# Fitting a helical minibinder to a loop-rich enzyme surface

A site built largely from loops asks a binder to solve several chemical problems at once. Exposed backbone needs hydrogen-bond partners, nonpolar patches need side chains of matching shape, and charged groups need either water or a compatible neighbor. Here the site belongs to N-(5'-phosphoribosyl)anthranilate isomerase from a Chloroflexota bacterium, and the binder is a helical protein of 82 residues.

Target sequence: MTFVKVCSVRAVEHAVWAREAGADEIGMIFANAPRRIDLDVARAVRRELGPRVEIAEATAEAVERERHAAEQPLLVGVFAGQSVDEIARVLDQVDLDLVQLSGGEHPALAGRIRRAVVRVVHVADEMDAPSVMREIDRAPNTITMLDARSKQGGGMGQRIDWTIAGEVAARRPLVLAGGLNPDNVAEAVRAVRPWAVDASSGLETDGTKDREKIRAFIAAAKGEAAS

Starting binder sequence: MSKAEKAFEELKKLMKKHGLEFDEEQVEYARKYFRRIFEEADDLESLMQAVAAMLWFIFDDDDYYDPLAKVLKEFKEYMEKN

Every structure and binding outcome described here is computed, and none has been measured.

In the starting model, binder helix 3 sets F57 against target I29, A31, A33, V78, A80 and S102, and W56 against target H122 and R149. From helix 2, binder Y29, Y33 and R36 hydrogen-bond to the backbone of target A80, G103 and G81, respectively.

Each step edits the parent sequence, meaning the best binder so far, and only a predicted gain replaces it. Edited positions always belong to the binder.

## The target loops around N32 and G103

Step 1 combines Q to N at position 26 with A to L at position 50, and the result is a predicted loss. Either amide at 26 only grazes the loop around target N32. Leucine presses against target G104, which alanine merely approaches, and binder I58 gains contact with target P34. Added contact need not improve a fit: leucine may crowd the glycine loop, although the paired edits leave the cause open.

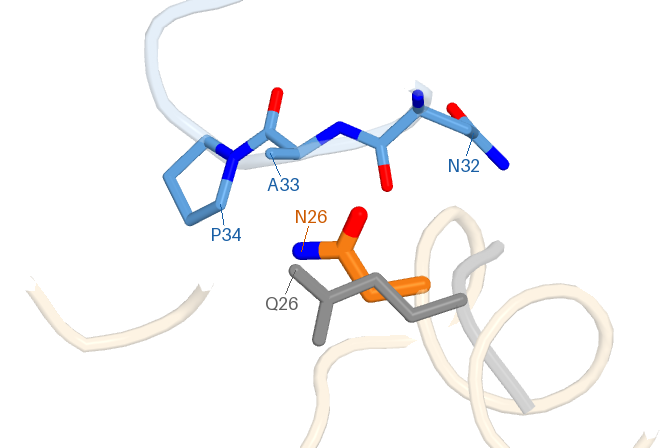
Q to N at position 26 beside target N32, A33 and P34, with the old side chain gray, the new one orange and target residues blue. In every panel, a dashed line is a polar contact in that particular model; only those that persist from model to model count as bonds in the text.

Step 2, A to H at position 53 with I to A at position 58, is predicted to be harmless. Binder A53 rests on target G103 and H122. Histidine extends that packing and hydrogen-bonds to the backbone of target S102, V120 and H122, while position 58 gives up a faint contact with target P34. The new bonds may only repay the cost of stripping water from a polar ring.

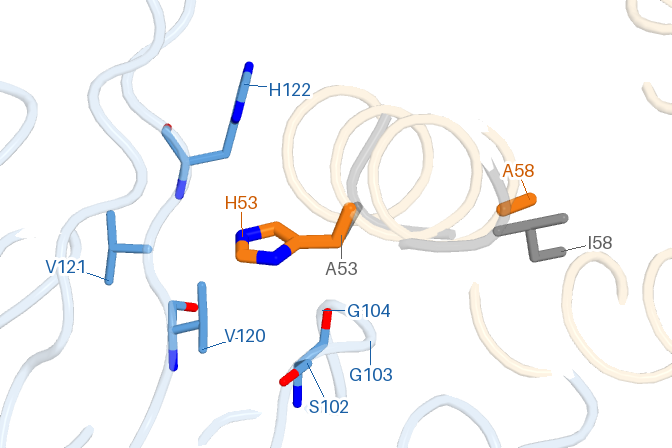
A to H at position 53 and I to A at position 58, with target S102, G103, V120 and H122.

Step 3 makes Y to N at position 29 and D to T at position 63, with no appreciable predicted change. Asparagine still lies against target N32 but lacks tyrosine's hydrogen bond to the target A80 backbone. Position 63 has no lasting contact in either form. The salt bridge from binder K32 to target E86 also disappears, suggesting that both polar links are dispensable.

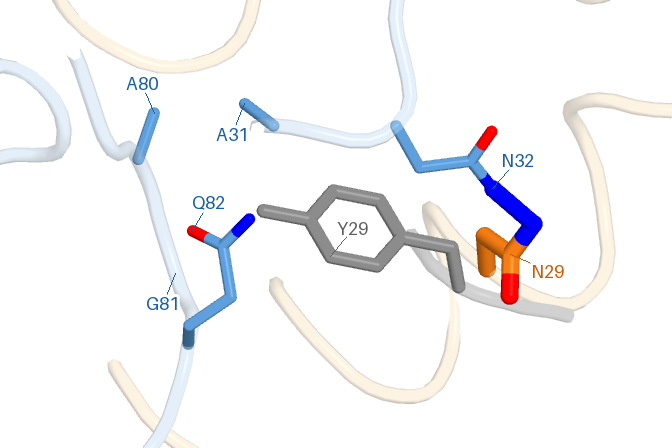
Y to N at position 29, near target N32, A80 and G81.

## The surface around target R149

In step 4, D to S at position 61 is predicted to be neutral. The aspartate, in a binder loop, only brushes target R149, and serine makes no persistent contact. So loosely engaged a charge probably contributes little.

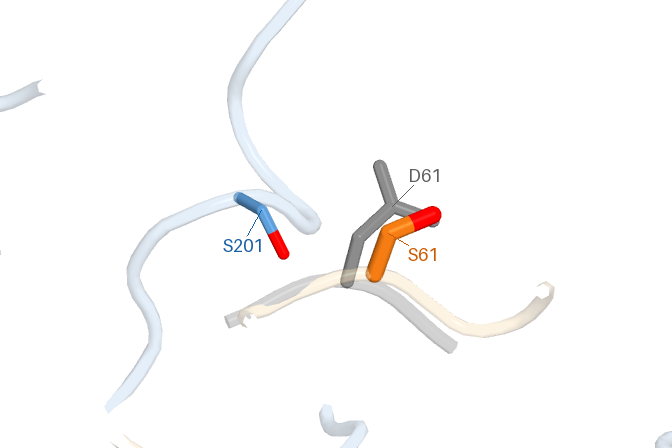
D to S at position 61, shown with target S201.

Step 5 repeats D to S at position 61 alongside D to N at position 60, and the pair is predicted to be harmless. Position 61 again loses its faint contact, while the salt bridge from binder D60 to target R149 becomes a hydrogen bond. Asparagine has nearly the shape of aspartate, and its oxygen can still accept a bond from arginine, so the charge appears unnecessary.

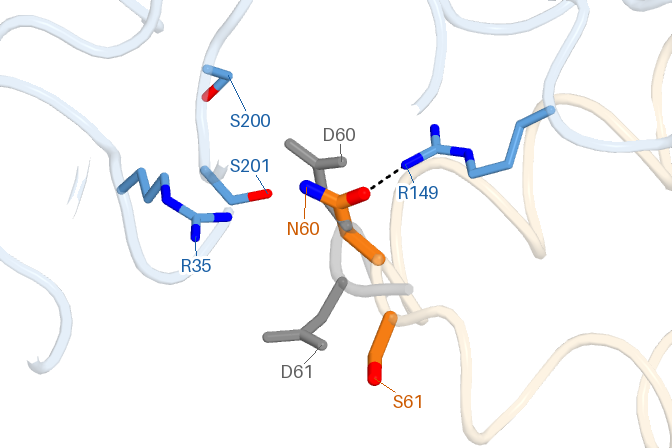
D to N at position 60 and D to S at position 61, with target R35, R149, S200 and S201.

Step 6 pairs W to F at position 56 with D to E at position 66, giving a predicted gain. Phenylalanine keeps tryptophan's partners, target H122 and R149, whose flat groups suit an aromatic neighbor. Position 66, in helix 4, loses a glancing contact with target Q152, and binder E40 now meets target H106. The smaller ring may fit more easily, but the contacts give no clear explanation and neither edit is isolated. Both enter the parent sequence.

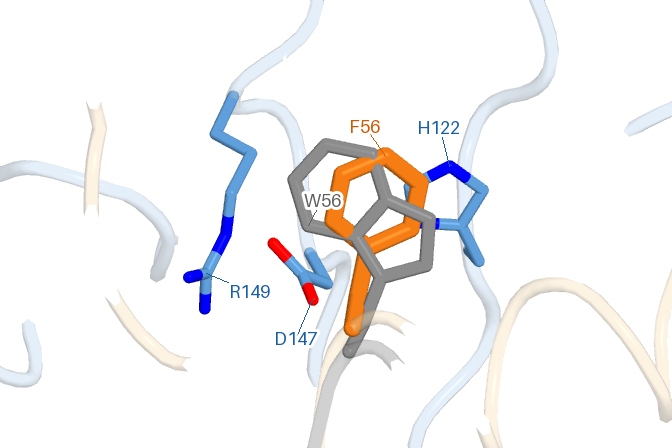
W to F at position 56, beside target H122, D147 and R149.

## Target G104 and the rim of the site

Step 7, A to E at position 50, brings a large predicted loss. In this parent sequence, the alanine on helix 3 sits against target G104. Glutamate does too, but binder E40 loses its packing with target H106, binder F56 its packing with target R149, and binder Y65 a hydrogen bond to target D125. A long, charged side chain close to backbone is hard to accommodate and hydrate, and it plausibly shifts the binder.

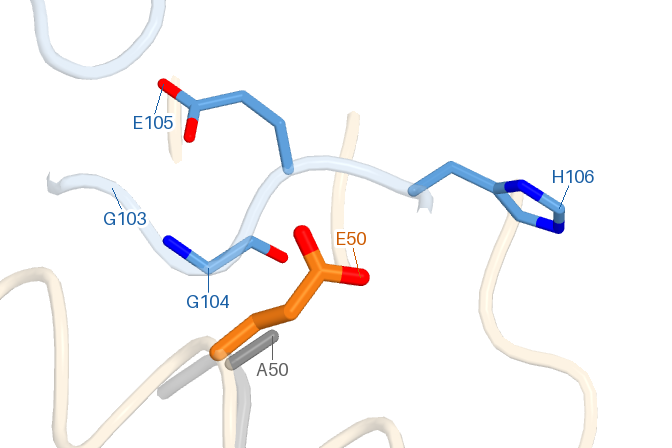
A to E at position 50, with target G103, G104, E105 and H106.

Step 8 introduces Y to R at position 29 and A to N at position 52, which together are predicted to be harmful. Arginine stays on target N32 without the bond to the target A80 backbone. Binder A52 packs against target H122, whereas asparagine only skims H122 and A124, and binder E40 loses its hold on target H106. Replacing a snug methyl group with a polar amide may be costly, though arginine could share the blame.

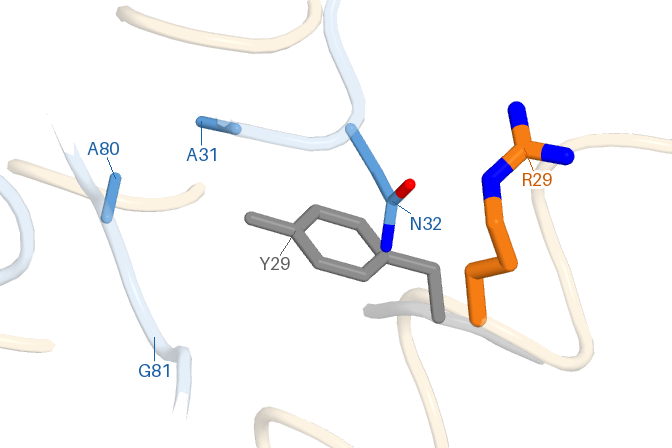
Y to R at position 29, near target A31, N32, A80 and G81.

For step 9, E to I at position 40, the outcome is a predicted loss. Glutamate reaches from helix 2 to lie against target H106, which the shorter, branched isoleucine scarcely contacts. Binder D42 gains a hydrogen bond to that histidine, but binder E45 comes close to target E126. Poorer packing and repulsion between the two acids may outweigh the new bond.

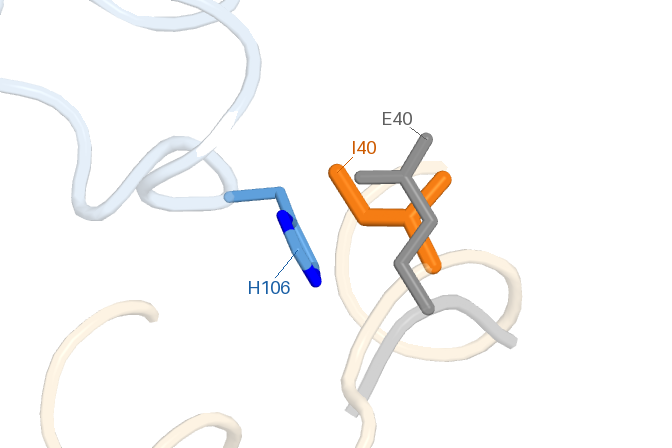
E to I at position 40, beside target H106.

Step 10 changes A to M at position 69 and is predicted to be neutral. Both residues make only marginal contact from helix 4 with target D125, and methionine offers little to a carboxylate. Binder F56 stops packing against target R149 without evident cost.

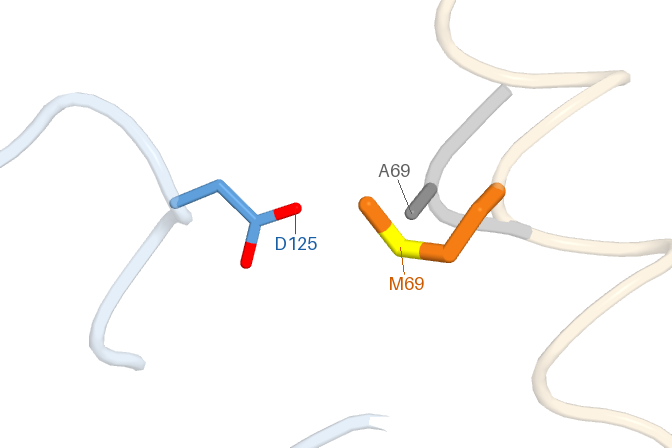
A to M at position 69, shown with target D125.

In step 11, Y to S at position 29 is predicted to be harmless. Serine gives up the bond to the target A80 backbone, but it both touches and hydrogen-bonds to target N32. The backbone of binder F56 also gains a bond to target R149. As in step 3, a small polar residue seems able to stand in for the ring.

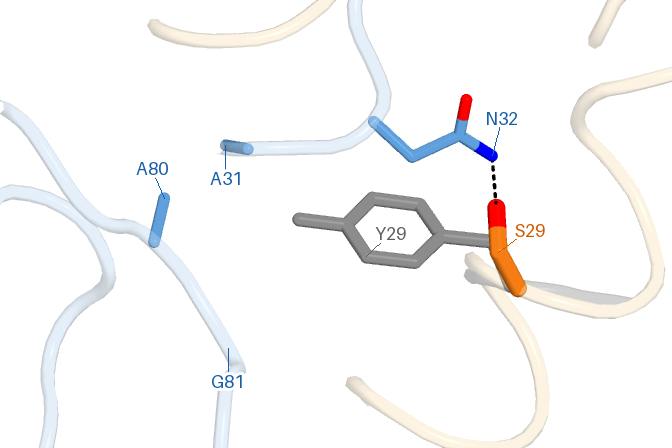
Y to S at position 29, with target A31, N32, A80 and G81.

## Binder helix 3 and its flanking contacts

Step 12 combines F to L at position 56 with D to M at position 60, and the prediction is essentially unchanged. Leucine retains the packing with target H122 and R149. Methionine cannot form aspartate's salt bridge, but both new residues bond to that arginine through their backbones, perhaps compensating. Elsewhere, binder E25 gains a backbone hydrogen bond to target N32, and binder E40 loses its packing with target H106. The parent sequence remains that of step 6.

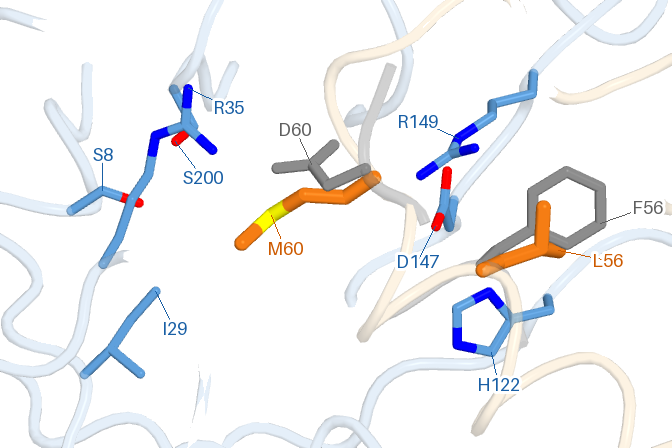
F to L at position 56 and D to M at position 60, with target R35, H122, R149 and S200.

Step 13, M to Y at position 54, yields a large predicted gain. Methionine has no stable contact with the target, while tyrosine lies against both target A80 and G103. These small residues leave backbone accessible, and a rigid, flat ring is plausibly well suited to covering it.

The neighbors adjust as well. Binder Y33 bonds to the backbone of target E105, the backbone of binder F56 bonds to target R149, and binder I58 settles on target A33. In exchange, binder Y29 loses its bond to target A80, and binder Y33 and A53 lose packing with target A80 and G103, respectively, the very residues that the new ring covers. Y54 joins the parent sequence.

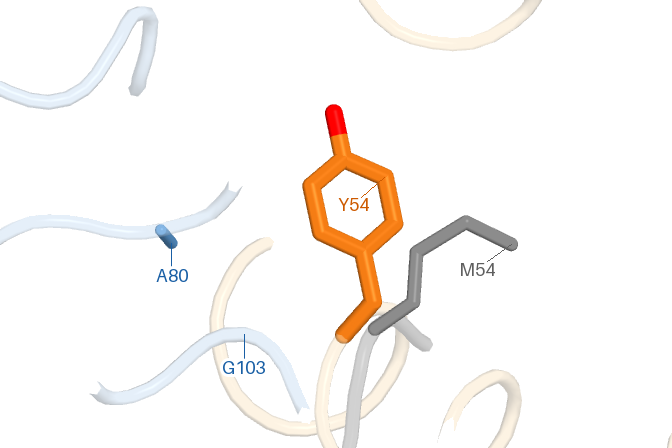
M to Y at position 54, beside target A80 and G103.

Step 14 makes Y to R at position 29 and F to I at position 57, a combination predicted to be very harmful. Arginine keeps the contact with target N32 and adds a salt bridge to target E86. Isoleucine retains target A80 and S102 but no longer packs against I29, A31, V78 or A33. Binder F56 also loses its backbone bond, and binder E45 nears the like charge of target E126. An underfilled hydrophobic pocket is the likeliest cause, although arginine at 29 appears in two losing pairs and is never tested alone.

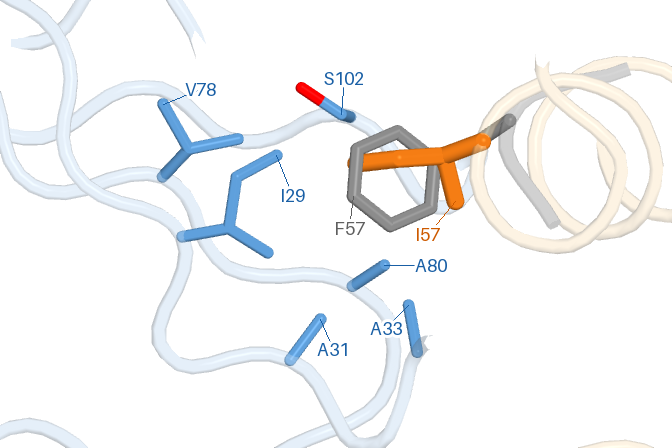
F to I at position 57, among target I29, A31, A33, V78, A80 and S102.

With E to S at position 25 and Y to L at position 54, step 15 produces a large predicted loss. Binder E25 makes a backbone hydrogen bond to target N32 and a salt bridge to target R36, and serine keeps neither. Leucine loses tyrosine's contacts with target A80 and G103, and the links gained by binder F56 and I58 in step 13 vanish. Since neither methionine nor leucine engages this patch, hydrophobicity alone seems insufficient, though the edit at 25 may contribute to the loss.

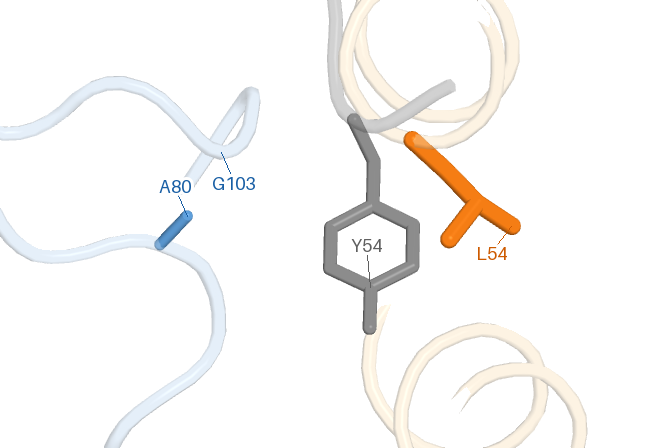
Y to L at position 54, shown with target A80 and G103.

Step 16 pairs A to T at position 53 with A to K at position 69 and is predicted to be helpful. Binder A53 now makes only light contacts, whereas threonine fits against target G103, G104 and V120. At 69, alanine has no regular partner, but lysine forms a salt bridge with target D125, supplying the charge that methionine lacks in step 10. Binder Q49 loses its packing with target H122. Either edit could explain the gain, and both pass into the parent sequence.

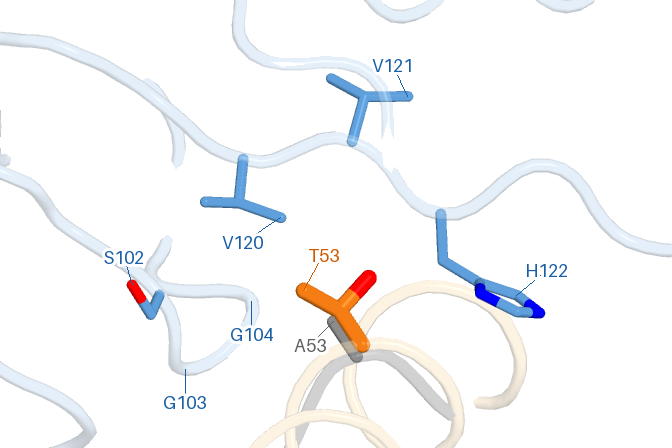
A to T at position 53, with target G103, G104, V120 and H122.

Step 17, E to D at position 25, is predicted to make no real difference. In this parent sequence glutamate only grazes target N32, and aspartate does the same. Shortening a peripheral side chain while keeping its charge apparently disturbs little.

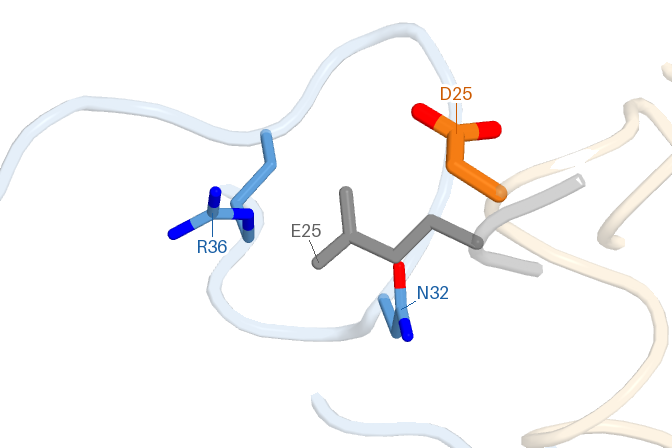
E to D at position 25, near target N32 and R36.

In step 18, A to F at position 50 is predicted to be harmful. Alanine packs against target G104 alone, while the ring also reaches target H106 and P107, and binder E40 regains contact with that histidine. Read alongside the leucine and glutamate results, this suggests that bulk at 50 prevents helix 3 from seating well.

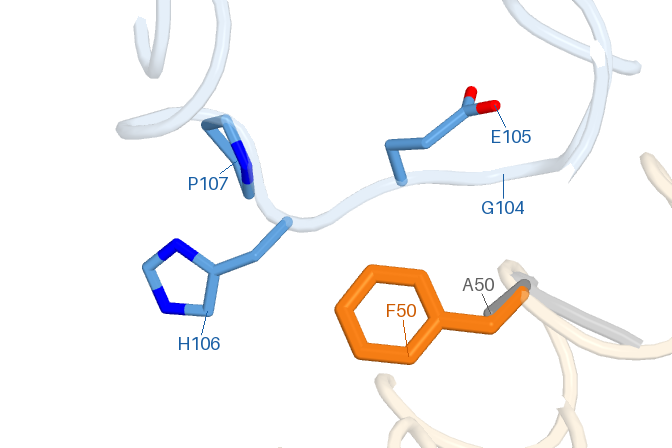
A to F at position 50, beside target G104, E105, H106 and P107.

## The interface as a whole

The best design is the parent sequence from step 16, a large predicted gain over the start with a confidently modelled interface. It carries A to T at position 53, M to Y at position 54, W to F at position 56, D to E at position 66 and A to K at position 69.

Final binder sequence: MSKAEKAFEELKKLMKKHGLEFDEEQVEYARKYFRRIFEEADDLESLMQAVATYLFFIFDDDDYYEPLKKVLKEFKEYMEKN

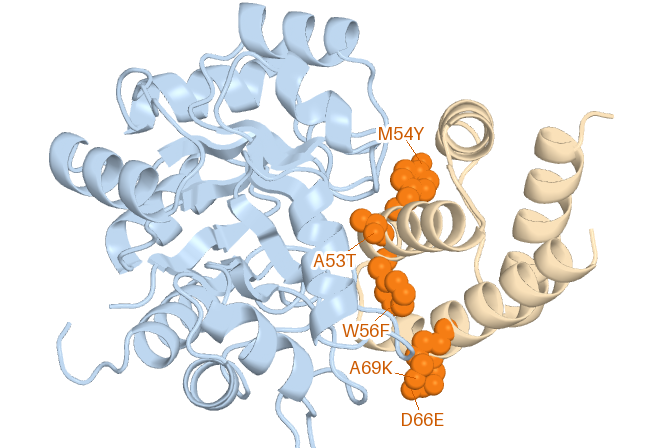
The final complex, with the target pale blue, the binder pale orange and side chains that differ from the start as orange spheres.

The predictions favor an aromatic core on binder helix 3: tyrosine at 54 over target A80 and G103, and phenylalanine at 57 in the pocket around target I29 and V78. Position 56 suits a nonpolar side chain against target H122 and R149, with phenylalanine retained and leucine tolerated in a paired edit. Threonine at 53 and lysine at 69, facing target D125, are favored together.

Around that core, binder Y33, R36 and Q49 bond to target backbone, though no step tests them. Glutamate is preferred to isoleucine at 40, small polar residues are acceptable at 29, and the charges at 60 and 61 appear optional. The predictions favor keeping alanine at 50 and, less certainly, at 52. Above all, they argue against bulk or negative charge at 50 and, on the evidence of paired edits, against trading the rings at 54 and 57 for branched aliphatic side chains.